# Minibinder mutations at the surface of a Nevskiaceae helix-turn-helix protein

Target, a helix-turn-helix protein from Nevskiaceae: MVRPRRLTSRQVLAANVRQERARVQWSQEELGSRARISQTYVSQVESGQRAVSIDVLDQLADAFSLDPSQLLRRR

Starting design, a 91-residue minibinder: SSNSSLSEEERKKRLKEYMKLYAELHILDIEEWSEESKYLKKILKDVLKKYKDLEKLLENSDDIEKLYKEHSKVFKLFNKHDDAIFEEVEQ

This is the structural model for those sequences.
């Protein structure tokens, strides 16, 4: 098993999406509706299973009223 | 982004900025995985080269539509490896 020293970009994205969704008190289904992606896709992103395309990144950021870079940076 | 009154020019600049950031982060992730796993180094070798070429293109072009298309192409190739990456580094 390989373990990177730092959080990867997909792990950072997962944590940021979970944090923002908790801040606004949305279910995964509600985030999916607002970002125009499926609830299943939201779940996969939040578990670190998927990197997201530029389009999906922009859609998530718009849903939270953030710049996309804010979702990619550690907090 | 927000519903602000950002100009189209300003939105394109921001898109380029986060395309650069995302490409840089993927390069860092892949390089780190490649130092720890010979398997990931092997399967991600071509994708890493493509992200480095993309990084150079992002430094040398302002053609946002082209940059977006090229970034998307590289991301699509990278995305094919999501399961292997998750099993190797998250398991």
């Amino acid at each position: 098993m390989v373990r990177p020293r730092r959080l990867t970009s997909r792990q950072v994205l997962a944590a940021n999406v979970r944090q923002e969704r908790a801040r606004v008190q949305w279910s995964q289904e509600e985030l999916g509706s607002r970002a125009r992606i499926s609830q299943t896709y939201v779940s996969q992103v939040e578990s670190g299973q998927r990197a997201v395309s530029i389009d999906v990144l922009d859609q998530l950021a718009d849903a939270f009223s953030l710049d996309p870079s804010q979702l990619l940076r550690r907090r | 982004s927000s519903n602000s009154s950002l100009s189209e020019e300003e939105r394109k600049k921001r898109l380029k900025e986060y395309m650069k950031l995302y490409a840089e982060l993927h390069i860092l992730d892949i390089e780190e995985w490649s130092e720890e796993s010979k398997y990931l180094k092997k399967i991600l070798k071509d994708v890493l080269k493509k992200y480095k070429d993309l990084e150079k293109l992002l430094e040398n072009s302002d053609d946002i539509e082209k940059l977006y298309k090229e970034h998307s192409k590289v991301f699509k190739l990278f995305n094919k490896h999501d399961d292997a990456i998750f099993e190797e580094v998250e398991q």

The site combines the target's N-terminal segment around Arg6, Thr8, Ser9 and Arg10, a loop from Gly48 to Ser53, and a nonpolar patch including Ile54 and Leu72. Binder helices 1 and 3 face it. All structures and binding effects here are computed, with outcomes taken from an interface score rather than an experiment. Each candidate carries mutations in the binder and is compared with the reference, the best design so far.

## Helix 1 along the target surface

W33D replaces a tryptophan that packs against target Thr8. The candidate is predicted to bind far worse. Asp33 makes no stable contact and the binder shifts, suggesting that a small carboxylate cannot replace the ring's broad surface.

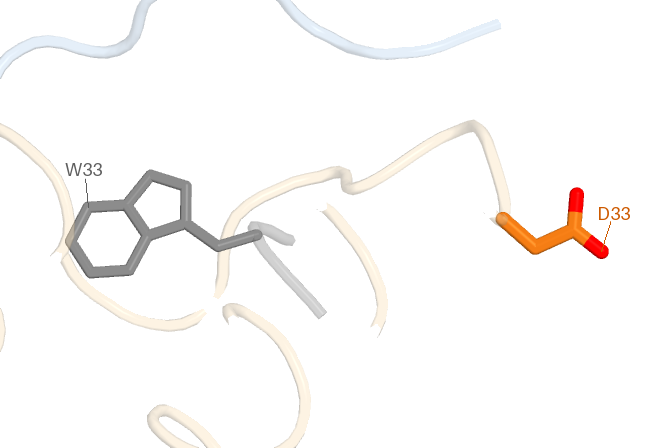
W33D with the old binder overlaid on the new pose and no target residue close enough to draw; close-ups show old side chains in gray, new ones in orange and target residues in blue. Throughout, dashed lines are the polar contacts of just the one model drawn; the text goes by what most predictions agree on, which may be fewer bonds.

The next candidate combines D29N and Y68F. Binder Asp29 forms a salt bridge with target Arg6, touches Thr8 and hydrogen-bonds to Ser9, including its backbone. Binder Tyr68 rests on target Ile54 and Asp55, hydrogen-bonding to the latter. The pair is far inferior by the score, and no reliable pose emerges. Losing the charge, the hydroxyl or both could be responsible.

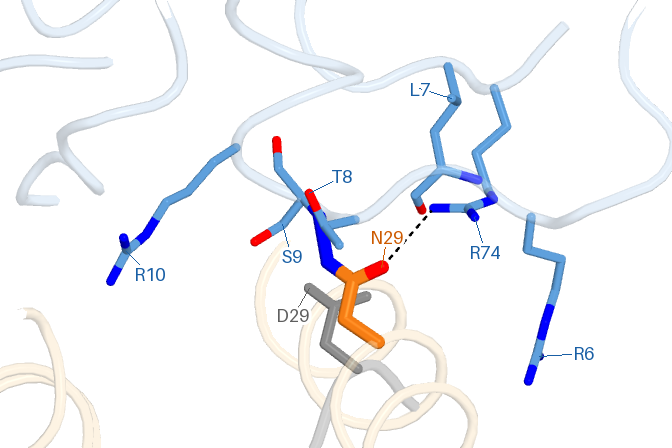
D29N with target Arg6, Thr8, Ser9 and Arg10.

Y22G removes a side chain that covers target Ile54 and Leu72 and hydrogen-bonds to the Val52 backbone. This is computed to be highly unfavorable, leaving the binder's placement uncertain. Glycine probably leaves a cavity and may destabilize the helix.

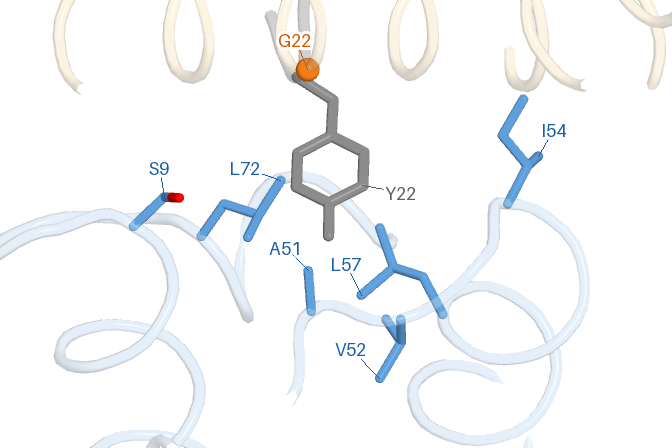
Y22G with target Val52, Ile54, Leu57 and Leu72.

D29T alone changes the aspartate that engages target Arg6, Thr8 and Ser9. It is predicted to diminish binding sharply. In a shifted pose, Thr29 hydrogen-bonds to the target's Leu7 backbone instead, so a hydroxyl appears unable to sustain the carboxylate's network.

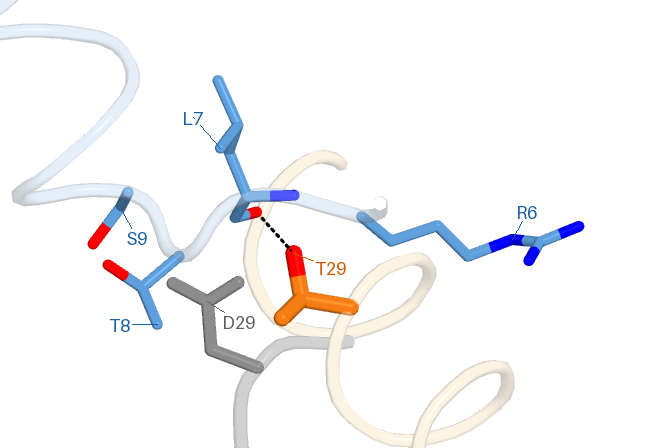
D29T with target Arg6, Leu7, Thr8 and Ser9.

## Charged residues at the rim

R14E and E32A alter the binder's salt-bridge partners for target Asp67 and Arg6, respectively. The candidate is predicted to bind worse. Glu14 puts negative charge near Asp67, Ala32 has no lasting contact, and binder Tyr18 loses its hydrogen bond to target Asp58. Poorer charge pairing is a likely cause, although the two effects cannot be separated.

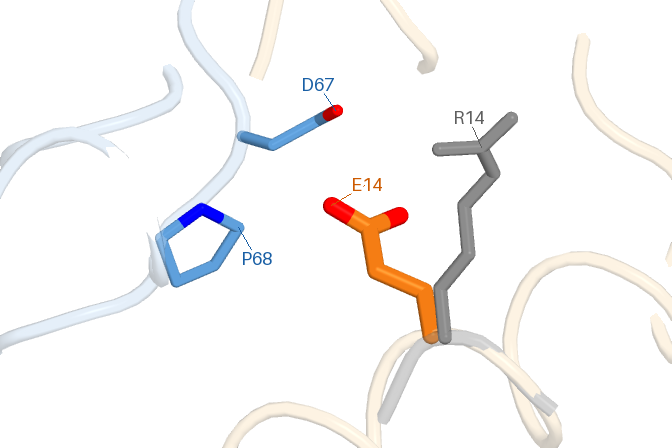
R14E with target Asp67 and Pro68.

E32S changes the same partner of target Arg6, while the accompanying E36N changes a residue without a stable contact. Together they are far inferior by the score, and the complex cannot be modelled confidently. The missing salt bridge may contribute, but neither mutation is tested alone.

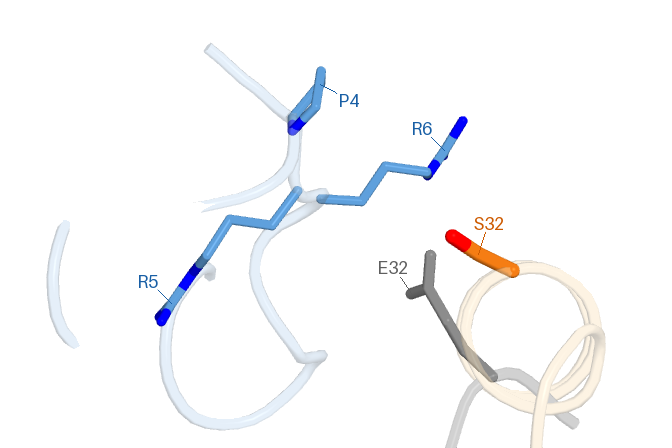
E32S with target Pro4, Arg5 and Arg6.

## The binder's N-terminal loop and both contact helices

S2F replaces a loop serine that has no consistent target contact. It is predicted to boost binding, and this candidate becomes the reference. Phe2 packs against target Asp58, binder Tyr22 gains packing on Val52, and the binder's Leu28 backbone hydrogen-bonds to Arg6. Added contact surface and a subtly better fit may both help.

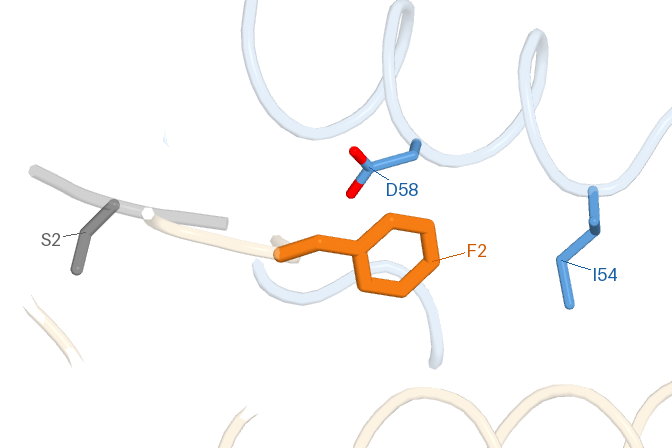
S2F with target Ile54 and Asp58, the old binder overlaid on the new pose.

F86W enlarges a helix 3 ring that lies against target Gln49. The computed effect is strongly unfavorable. Trp86 contacts target Gln11 instead, and helix 1 exchanges several contacts, losing those just gained at Val52 and Arg6. The larger ring may disturb how the binder sits.

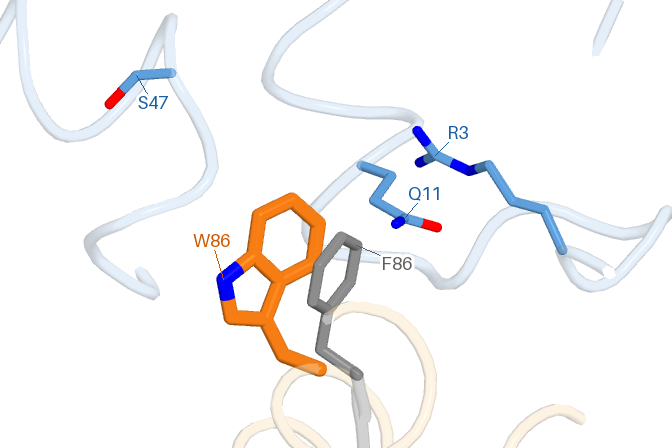
F86W with target Arg3, Gln11 and Ser47, the old binder overlaid on the new pose.

D29E lengthens the acidic side chain that meets target Arg6, Thr8 and Ser9. Predicted binding is much worse. Glu29 retains the Ser9 hydrogen bonds but loses Arg6 and Thr8. Because the charge is unchanged, side-chain length evidently matters here too.

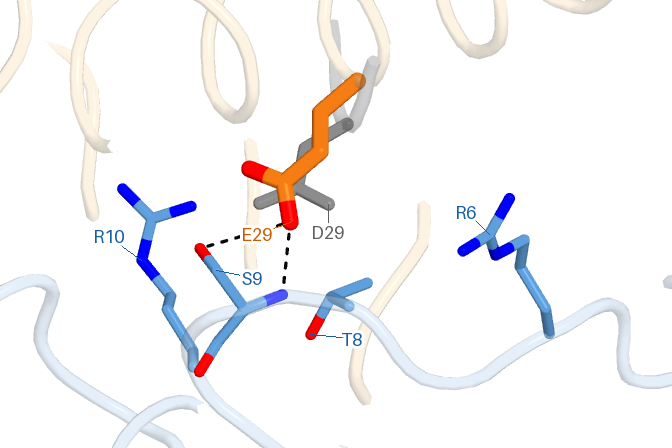
D29E with target Arg6, Thr8, Ser9 and Arg10.

D82F is paired with F86W, changing the binder's salt bridge to target Arg10 and its packing on Gln49. The candidate is inferior by the score, though less so than F86W alone. Phe82 lies against target Arg10, Gln49 and Arg50, Trp86 stays on Gln49, and binder Glu90 pairs with Arg10. These contacts may partly offset the cost of the tryptophan.

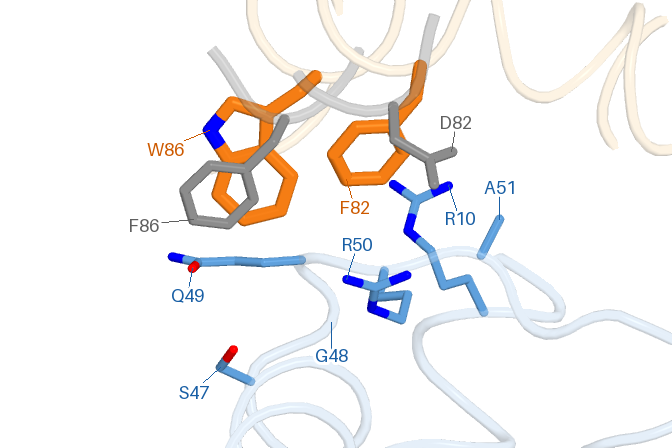
D82F and F86W with target Arg10, Gly48, Gln49 and Arg50.

F2H and W33T replace rings that contact target Asp58 and target Thr8 and Arg10, respectively. The combination is predicted to diminish binding greatly and yields no dependable pose. Losing the ring at position 33 would fit the W33D result, but His2 may share responsibility.

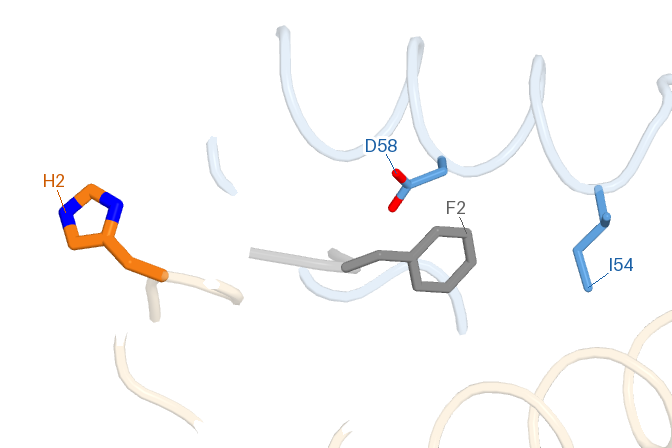
F2H with target Ile54 and Asp58, the variant overlaid on the earlier design's pose.

## Around target Arg10 and the target's N-terminus

W33Y puts a different aromatic residue at the contact with target Thr8 and Arg10. The score is essentially unchanged, so the reference stays. Tyr33 still packs on Thr8 and hydrogen-bonds to Arg10, suggesting that either ring can fill this role.

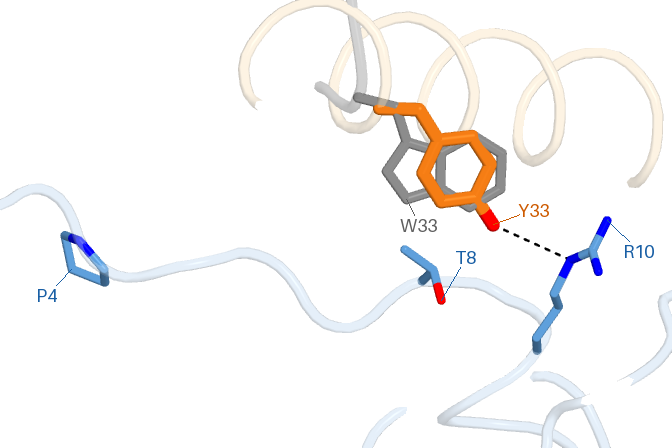
W33Y with target Pro4, Thr8 and Arg10.

F78Y changes a residue that grazes target Ala51 and Arg10, and A84V, made with it, changes one with no stable contact. Predicted binding is about the same, and neither is kept. Tyr78 adds a hydrogen bond to Arg10 while Val84 remains unengaged, so an extra bond does not guarantee a gain.

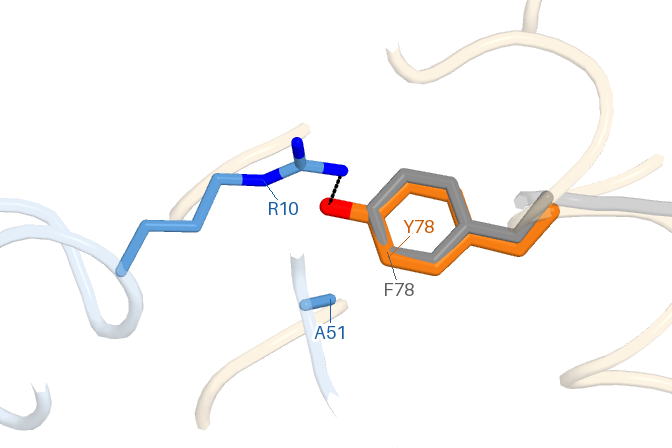
F78Y with target Arg10 and Ala51.

E36L replaces a glutamate in marginal contact with target Val2. The computed effect is neutral, and the reference stands. Leu36 only brushes target Arg3, probably burying too little surface to matter.

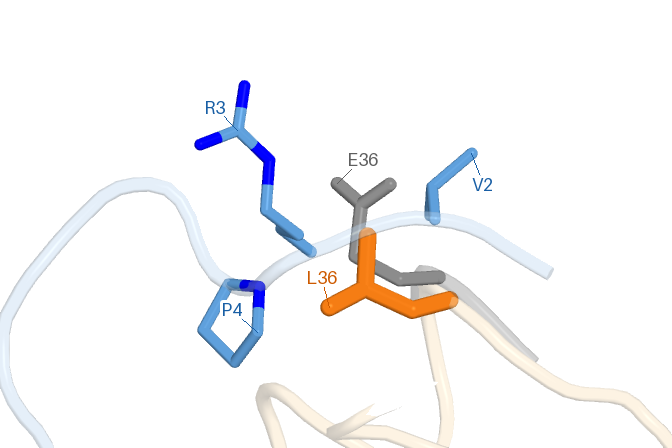
E36L with target Val2, Arg3 and Pro4.

E36K reverses the charge of that glutamate near target Val2. This candidate ties with the reference and is not adopted. Lys36 holds no contact, consistent with a tolerant position at the edge of the interface.

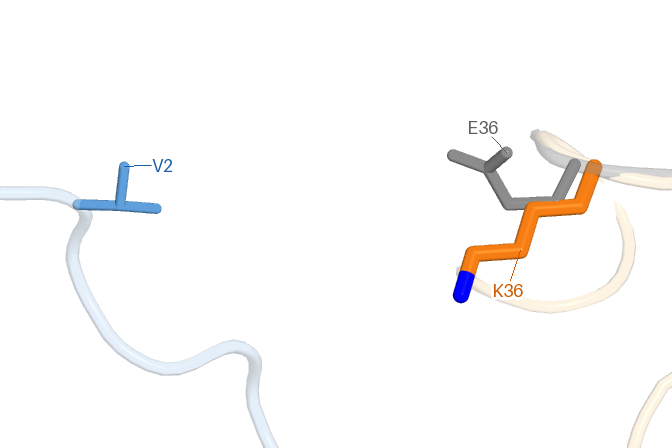
E36K with target Val2.

## The nonpolar patch and its flanks

Y22L and L28S are made together. In the reference, Tyr22 packs on target Val52 and Leu72 and hydrogen-bonds to the Val52 backbone, while Leu28 reaches target Arg6 through its own backbone. The candidate is superior by the score and becomes the reference. Leu22 nestles against target Ile54, Leu57 and Leu72, and Ser28 keeps the backbone bond while adding a side-chain hydrogen bond to Arg6. Better nonpolar packing, the new polar contact or both could explain the gain.

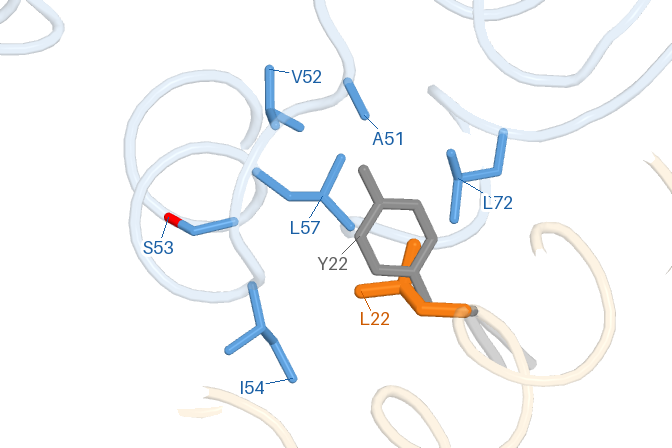
Y22L with target Val52, Ile54, Leu57 and Leu72.

H26L and D82F replace a histidine lightly touching target Ser9 and Ala51 and the aspartate paired with target Arg10. The pair is computed to be very unfavorable, with no trustworthy pose. Removing polar groups beside a polar surface may be costly, but the contribution of each is unresolved.

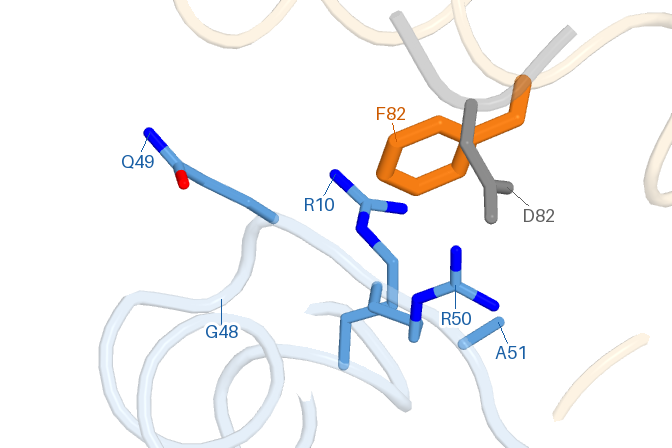
D82F with target Arg10, Gln49, Arg50 and Ala51.

N3Y changes a loop residue with no regular contact, and L22Y, alongside it, changes the leucine on target Ile54, Leu57 and Leu72. The candidate is predicted to bind much worse. Tyr3 only skims target Asp58, while Tyr22 returns to Val52 and Leu72, giving up Ile54 and Leu57. This is consistent with a preference for leucine, although N3Y prevents a clean attribution.

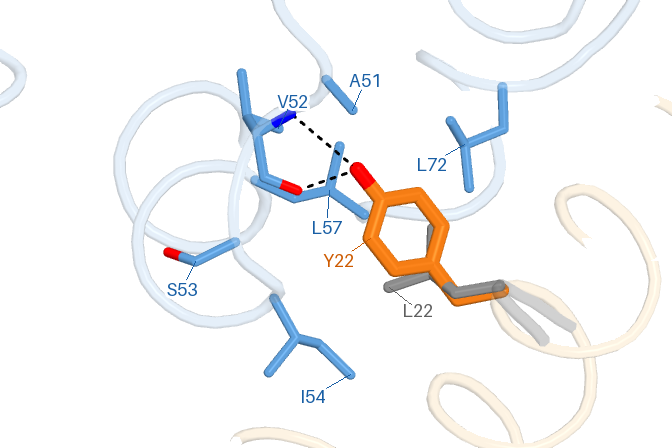
L22Y with target Val52, Ile54, Leu57 and Leu72.

## The interface as a whole

The best design carries S2F, Y22L and L28S. It is predicted to bind better than the starting design, with a confidently modelled interface.

Final design: SFNSSLSEEERKKRLKEYMKLLAELHISDIEEWSEESKYLKKILKDVLKKYKDLEKLLENSDDIEKLYKEHSKVFKLFNKHDDAIFEEVEQ

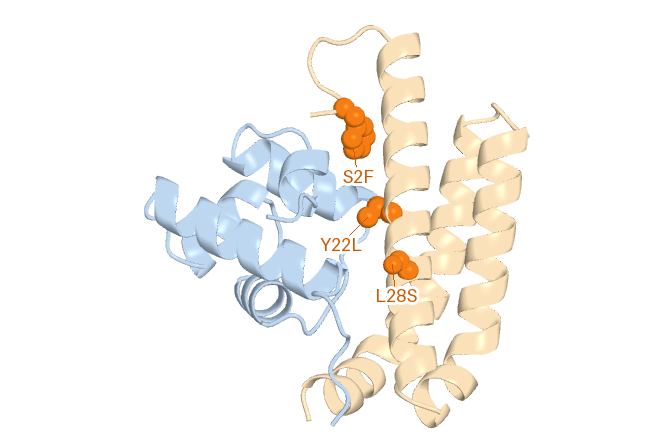
The final complex, with the target in pale blue, the binder in pale orange and side chains that differ from the start as orange spheres.

The predictions favor nonpolar coverage of target Ile54, Leu57 and Leu72. Binder Leu22 touches all three, supported by Leu15, Tyr18, Leu21 and Leu25. At the target's N-terminal segment, they favor aspartate at binder position 29 for hydrogen bonding to Ser9, and tryptophan or tyrosine at 33 against Thr8 and Arg10. Binder Ser28 hydrogen-bonds to Arg6, whose earlier salt bridges are absent from the final model.

The best design also retains binder Arg14 opposite target Asp67, Asp82 opposite Arg10, Tyr68 on Ile54 and Asp55, and Phe75 and Phe86 along the target loop. Phenylalanine at binder position 2 is favored over serine, although its Asp58 contact does not persist in the final model. Position 36 tolerates varied side chains.

The clearest computed penalties argue against glycine at binder position 22, threonine or glutamate at 29, aspartate at 33 and tryptophan at 86. Candidates that replace Arg14, Glu32 or Asp82 are also disfavored, but that evidence comes only from paired mutations.